# Binder edits against a Treponema Fur family peroxide stress response transcriptional regulator

Target sequence: MQNRNSAQKTLIMNIMEGNKTHPTADEIYDQARKADPHISRGTVYRNLNLLVENGILLRVSVPDAADHFDSTLKEHFHFHCRRCHKVLDVPDVCPSEVMAVESKMEEAGFKSLSHTIVFEGFCPDCSKEI

Starting binder sequence: NELDELFSRVSKEQQKKLRAFMKELTRLVDEFIKKKGLTKNSINFLNIAQNFKADLKTKFRKKIKEVLKDEDDQYDFLFILMEEADDIFEQA

Backbone model:
């Protein structure tokens, strides 16, 4: 016997798996409704929060904009385009570059448990129009 | 509980394999914590744990697909494994 909560989580995970567009909760809801017209916005938001809380998805917080979601858990950095408002993956950055900043913080007595980095500017597509 | 509900929907042979995955996950997390000398006070503890969980998710997503056909069951079990990993990291 299938659990309806399981089916709703599966639907969201199928939308997110391999999805490099980093959709907002509203974009995920719009896609989810195509497969399940009865799914509520509240259900989608609740499941997204649960999936983030349990470490299955990442929340990408963007200042002054809606949160985006990412199924890629391996550490990487994001870029928010101020023109089109898309969130993109930044090409691989060497871990030693972040470690240098962390070493200075440690020397000053900070104990860094985590970090997130989101760059802002113009994505490749929007940069063509500048 | 969620594990008991899932096991009621799968065969005894599948249960045996899934229990083996749970034991393997526990061993992998314990070994990682020991090898890294990881504690809650370690620099980047949360990022390090998240990166290892990414590897676990990839590894066990593949292994679960070999045992379970139903996508709902696959994700239900993956969720249980990721919660178990979190519980172990919280005790570091």
């Amino acid at each position: 016997m299938q659990n309806r909560n399981s089916a709703q989580k599966t639907l969201i995970m199928n939308i997110m798996e391999g999805n490099k567009t980093h959709p907002t909760a509203d974009e995920i809801y719009d896609q989810a409704r195509k497969a399940d017209p009865h799914i509520s916005r509240g259900t989608v938001y609740r499941n997204l929060n649960l999936l983030v809380e349990n470490g299955i998805l990442l929340r990408v917080s963007v200042p002054d904009a809606a949160d985006h979601f990412d199924s890629t858990l391996k550490e990487h950095f994001h870029f928010h385009c101020r023109r089109c408002h898309k969130v993109l993956d930044v090409p691989d950055v060497c871990p030693s570059e972040v470690m240098a900043v962390e070493s200075k913080m440690e020397e000053a007595g900070f104990k860094s448990l985590s970090h997130t980095i989101v760059f802002e500017g113009f994505c490749p597509d929007c940069s063509k129009e500048i | 509980n969620e594990l008991d509900e899932l096991f009621s929907r799968v065969s005894k042979e599948q249960q045996k394999k899934l229990r083996a995955f749970m034991k393997e996950l526990t061993r992998l997390v314990d070994e990682f914590i020991k090898k890294k000398g990881l504690t809650k006070n370690s620099i980047n503890f949360l990022n390090i744990a998240q990166n290892f969980k990414a590897d676990l998710k990839t590894k066990f997503r593949k292994k679960i697909k070999e045992v379970l056909k139903d996508e709902d069951d696959q994700y239900d079990f993956l969720f249980i494994l990721m919660e178990e990993a979190d519980d172990i990291f919280e005790q570091a």

All structures and binding changes described here were computed by a model, and none was measured.

## S42F + D76G

The binder's S42 grazed target S112 and L113, and its D76 hydrogen-bonded to target S6. The S42F + D76G variant was predicted to bind far less well than the parent, initially the starting design. No reliable pose emerged. Glycine may have loosened helix 4, or phenylalanine crowded the loop.

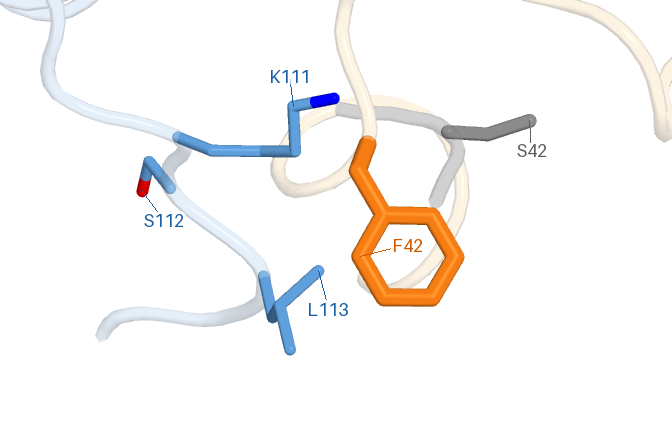
S42F is overlaid on the parent's pose near target K111, S112 and L113, with the old side chain gray, the new orange and target residues blue. In every panel, a dashed line is a polar contact in that particular model; the discussion ignores those that don't recur across predictions.

## I43K + Y75H

Binder I43 rested against target E106, while binder Y75 lay against target T10 and M13 and hydrogen-bonded to N14 and E17. With I43K + Y75H, predicted binding weakened sharply. The model could not place the binder confidently, leaving the cause unresolved.

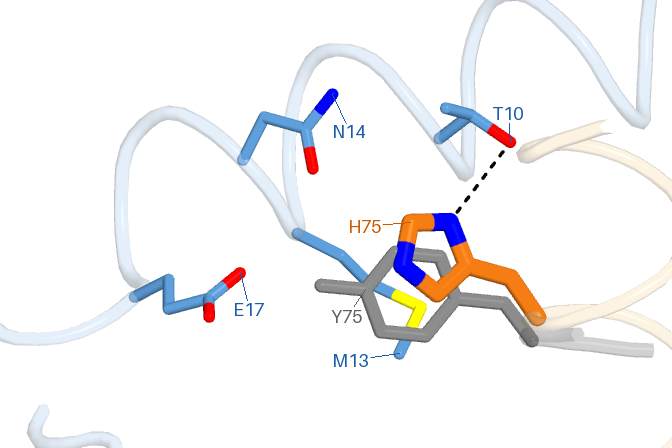
Y75H appears with target T10, M13, N14 and E17.

## N44D + F79W

Binder N44 hydrogen-bonded to target E102, H115 and the S112 backbone; binder F79 nestled against target L51 and I56. Following N44D + F79W, predicted binding was greatly reduced, with no dependable pose. Aspartate might have repelled target E102, and tryptophan might have been too large.

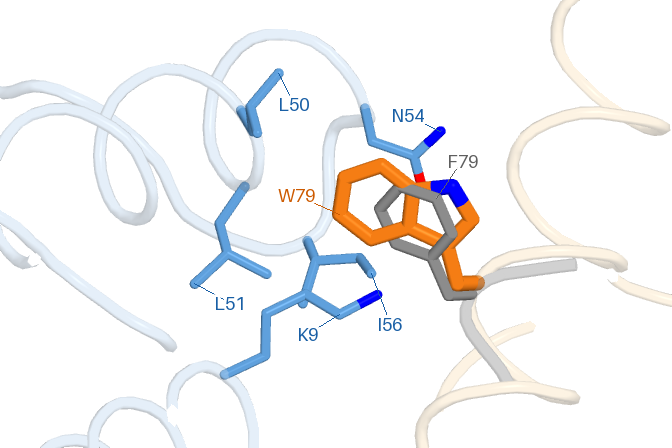
F79W appears with target K9, L50, L51, N54 and I56.

## Y75T + D86N

In helix 4, binder Y75 spanned target T10, M13, N14 and E17, while binder D86 skimmed target N54. The Y75T + D86N variant was predicted to leave the binder better able to bind, and became the parent.

Binder T75 sat against target K9 and T10, hydrogen-bonding to T10, and binder N86 hydrogen-bonded to the backbone of target E53 and N54. Binder K57 and L78 gained packing against target I56 as M82 lost it, and binder F79 reached target L50. The smaller threonine may have let the helix reseat, while asparagine supplied a donor that aspartate lacked. Neither edit was tested alone.

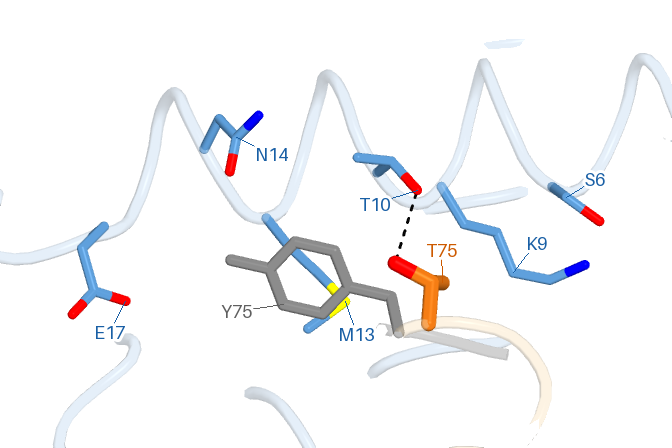
Y75T appears with target S6, K9, T10, M13, N14 and E17.

## A54D + L78M

Binder A54 lay against target L73 and K74, and binder L78 against target I56. With A54D + L78M, predicted binding weakened greatly, and the pose became uncertain. Burying a charge beside target L73 may have been costly, though methionine could also have contributed.

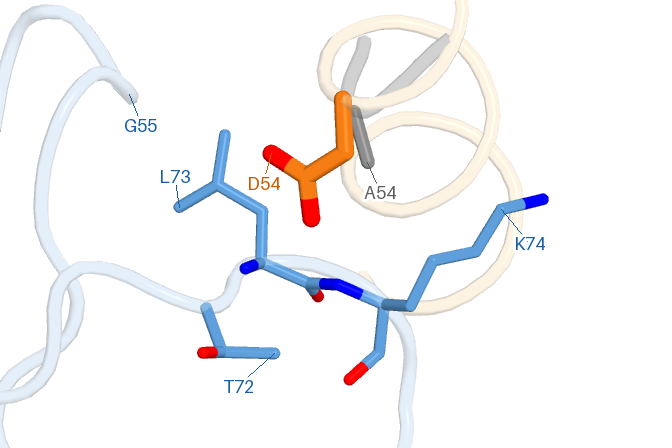
A54D is overlaid on the parent's pose near target G55, T72, L73 and K74.

## I43P + F79K

Binder I43 touched target E106. Binder F79 sat among target K9, L50, L51 and N54, its backbone hydrogen-bonding to N54. Following I43P + F79K, predicted binding fell steeply, without a trustworthy pose. Lysine probably suited this largely nonpolar patch poorly, and proline may have distorted the loop.

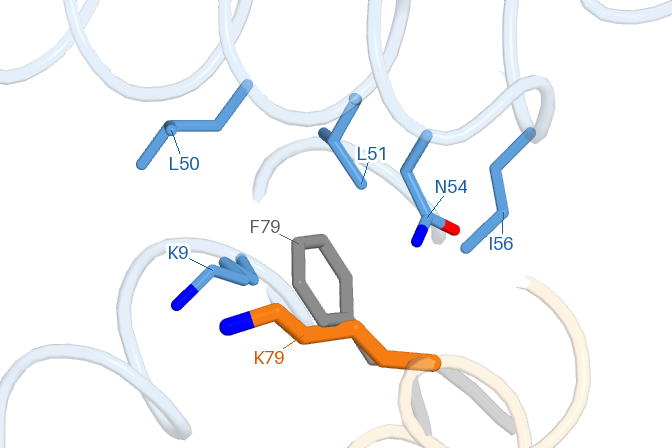
F79K is overlaid on the parent's pose near target K9, L50, L51, N54 and I56.

## Q50V + E71Q

Binder Q50 touched target L58 and hydrogen-bonded to the L73 backbone; binder E71 hydrogen-bonded to target N14. The Q50V + E71Q variant was predicted to bind much less well and had no settled pose. Valine's inability to make the side-chain hydrogen bond was one plausible cause.

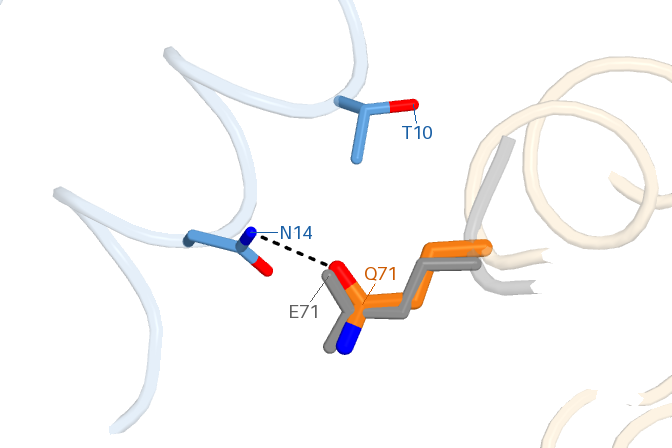
E71Q appears with target T10 and N14.

## I43L + N51L

Binder I43 leaned on target E106, and binder N51 hydrogen-bonded to the backbone of target E75. With I43L + N51L, predicted binding weakened markedly, and no credible pose remained. Leucine at 51 may have left that target backbone without a polar partner.

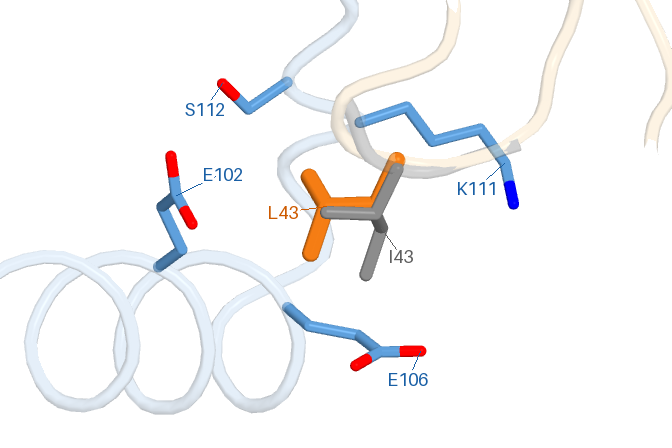
I43L is overlaid on the parent's pose near target E102, E106, K111 and S112.

## K40H + K53R

Binder K40 brushed target L113, and binder K53 brushed target L73. Following K40H + K53R, predicted binding was essentially unaltered, so the parent was kept. H40 still skimmed target L113, R53 skimmed target G55 and L73, and binder M82 regained target I56. Such glancing contacts probably contributed little.

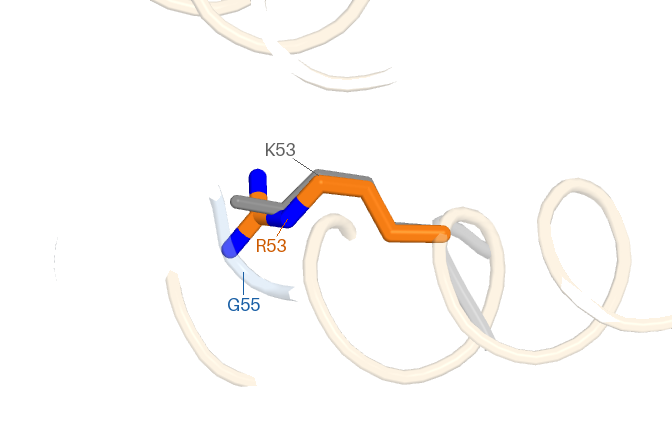
K53R appears with target G55.

## N41E + M82F

Binder N41 lightly touched target K111 and L113, as binder M82 did target N54, G55 and I56. The N41E + M82F variant was predicted to leave the binder far better able to bind, and became the parent.

Binder F82 now packed against target N54, G55, I56 and L73, while E41 remained peripheral. Binder K57 lost its packing against target I56, and binder F79 lost target L50. The broad, rigid ring probably covered this surface better than flexible methionine had, although E41 might also have helped by attracting target K111.

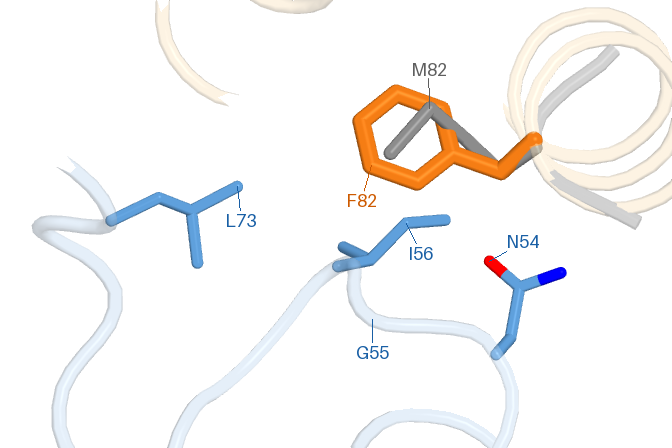
M82F appears with target N54, G55, I56 and L73.

## A54G + F79I

Binder A54 met target L73 and K74. Binder F79 contacted target K9, L51, N54 and I56, with a backbone hydrogen bond to N54. With A54G + F79I, predicted binding held roughly steady, and the parent stayed.

Binder G54 made only faint contact, while I79 kept target K9, L51 and I56. Binder D55 gained packing against target K74, but binder L46 lost packing against target L113, F82 against target N54, and N47 lost its hydrogen bond to target E75. Isoleucine apparently preserved enough nonpolar coverage.

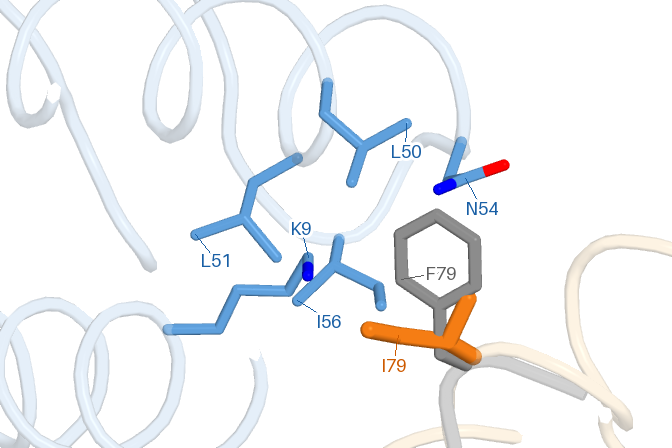
F79I appears with target K9, L50, L51, N54 and I56.

## K53F + D73N

Binder K53 grazed target L73, and binder D73 hydrogen-bonded to target Q2. Following K53F + D73N, predicted binding was greatly reduced. No reliable pose formed, and these modest contacts did not explain the loss.

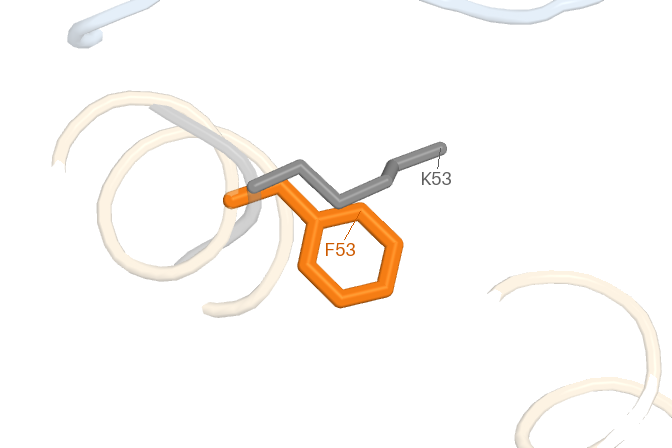
K53F is overlaid on the parent's pose, with no target residue close enough to draw.

## A54G + F77L

Binder A54 rested against target L73 and K74; binder F77 had no consistent target contact. The A54G + F77L variant was predicted to bind far less well and could not be placed confidently. Since A54G had been tolerated alongside F79I, F77L or the combination may have disturbed the binder's own fold.

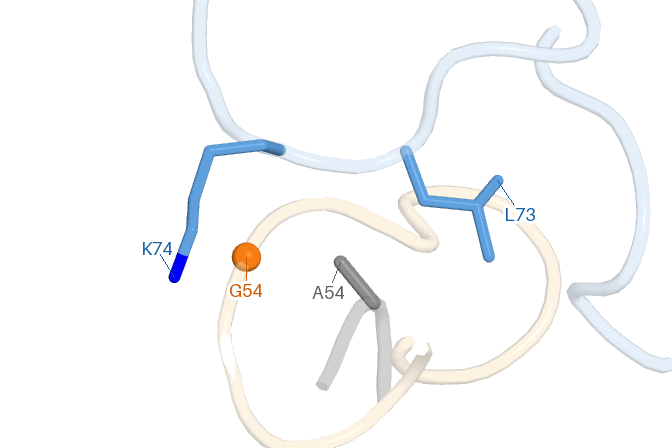
A54G is overlaid on the parent's pose near target L73 and K74.

## D76S + N86T

Binder D76 hydrogen-bonded to target S6, and binder N86 to the backbone of target N54. With D76S + N86T, predicted binding weakened. T86 kept its bond, but S76 only brushed target S6. Binder L78 lost target I56, while binder F79 regained target L50. Serine may have been too short to replace aspartate.

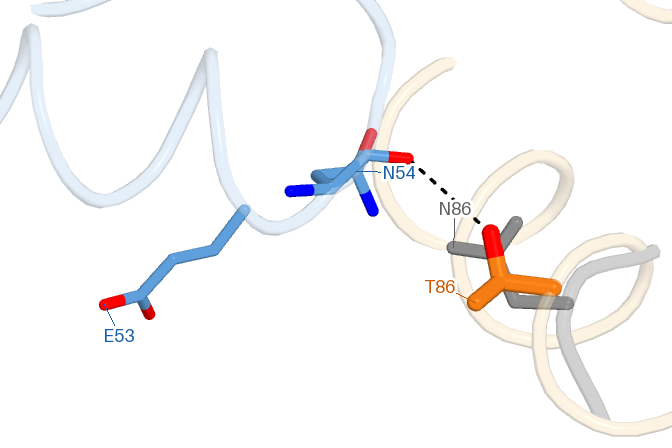
N86T appears with target E53 and N54.

## N1S + E83Q

Binder N1 had no lasting target contact, and binder E83 hydrogen-bonded to target N54. Following N1S + E83Q, predicted binding was about the same, and neither edit was kept. S1 stayed uninvolved and Q83 merely grazed target N54, suggesting that the bond was dispensable.

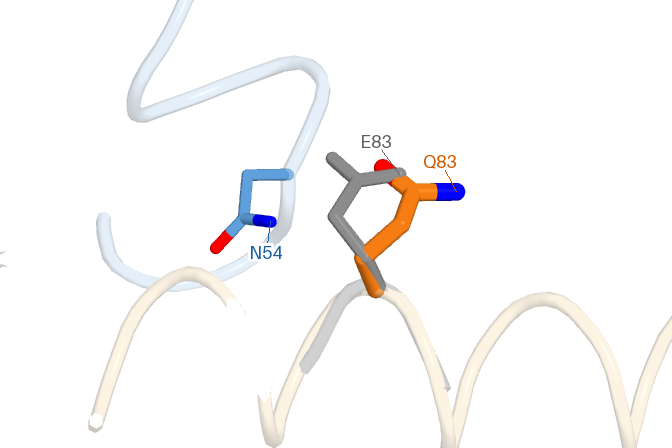
E83Q appears with target N54.

## I43L + D73N

Binder I43 lay against target E106, and binder D73 hydrogen-bonded to target Q2. The I43L + D73N variant was predicted to bind about as well as the parent, which was retained. L43 preserved its contact, while N73 lost its bond. This tolerance pointed toward N51L and K53F in the earlier pairings, although N51L was tested on an older parent.

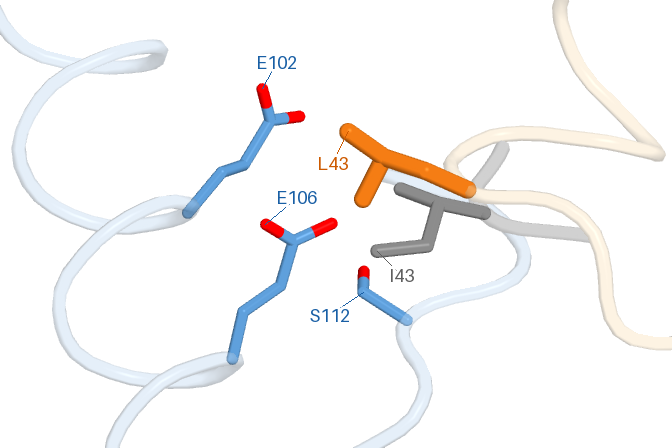
I43L appears with target E102, E106 and S112.

## K53F + E83Q

Binder K53 skimmed target L73, and binder E83 hydrogen-bonded to target N54. With K53F + E83Q, predicted binding weakened sharply. F53 grazed target N54, G55 and L73, and Q83 only brushed target N54. Binder F79 lost its backbone bond to target N54, and binder F82 lost target L73. Because E83Q had been tolerated, K53F was the likelier cause, perhaps by disturbing the seating of F82.

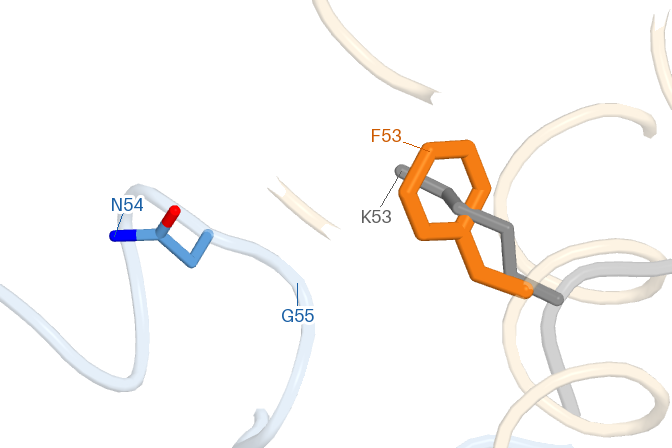
K53F appears with target N54 and G55.

## K53S + F79W

Binder K53 lightly touched target L73, while binder F79 sat among target K9, L51, N54 and I56. Following K53S + F79W, predicted binding dropped steeply, with no dependable pose. Tryptophan may again have been too bulky, though losing the positive charge at 53 could also have mattered.

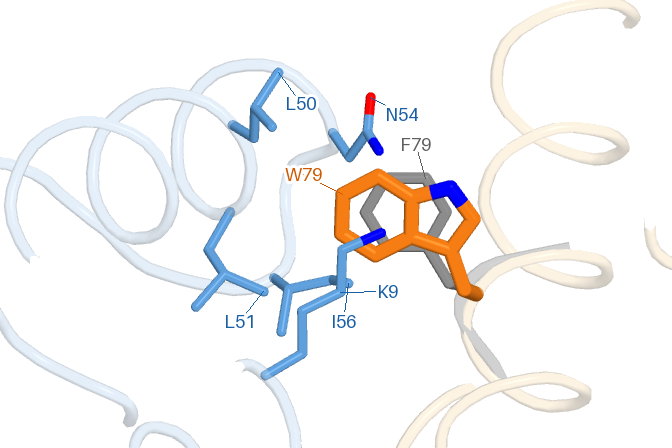
F79W appears with target K9, L50, L51, N54 and I56.

## N51M + T75L

Binder N51 lay against target E75 and hydrogen-bonded to its backbone; binder T75 touched target K9 and hydrogen-bonded to T10. The N51M + T75L variant was predicted to bind far less well, and its pose was unresolved. Both edits removed side-chain hydrogen bonding, so either could have been responsible.

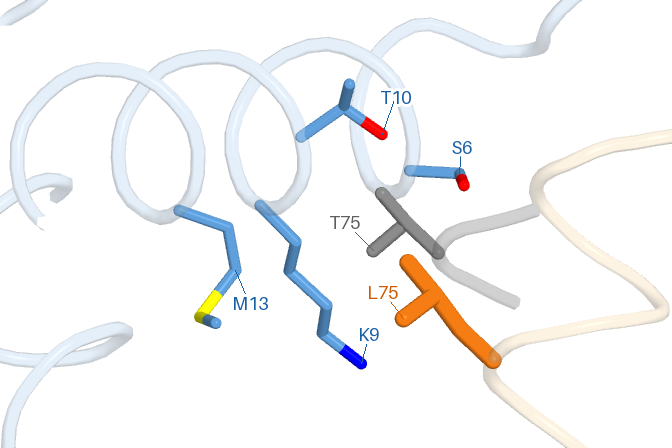
T75L appears with target S6, K9, T10 and M13.

## What the predictions favored

The best candidate carried N41E + Y75T + M82F + D86N. It had a confidently modelled interface and was predicted to bind far better than the starting design.

Final binder sequence: NELDELFSRVSKEQQKKLRAFMKELTRLVDEFIKKKGLTKESINFLNIAQNFKADLKTKFRKKIKEVLKDEDDQTDFLFILFEEANDIFEQA

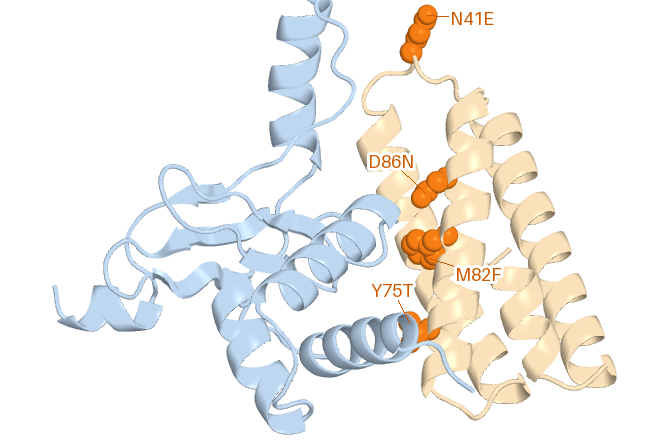
The final complex shows the target in pale blue, the binder in pale orange and the changed side chains as orange spheres.

The predictions favored nonpolar coverage of the target's L51, I56 and L73 region, with leucine at binder 78, phenylalanine or isoleucine at 79, and phenylalanine at 82. Polar binder residues flanked this patch: T75 and D76 bonded to target T10 and S6, and N86 to the target N54 backbone.

Binder residues 44 to 46 held the backbone of target S112 and L113. In helix 3, the favored design kept polar Q50, N51 and K57 for target backbone bonds, a small residue at 54, and lysine at 53, where arginine was also tolerated. Binder D55 and R61 formed salt bridges with target K74 and E17, though neither was edited.

Because edits came in pairs, the warnings remained inferences. The predictions argued against tryptophan or lysine at binder 79, phenylalanine at 53, aspartate at 44 or 54, shortening D76, and nonpolar replacements for Q50 or N51.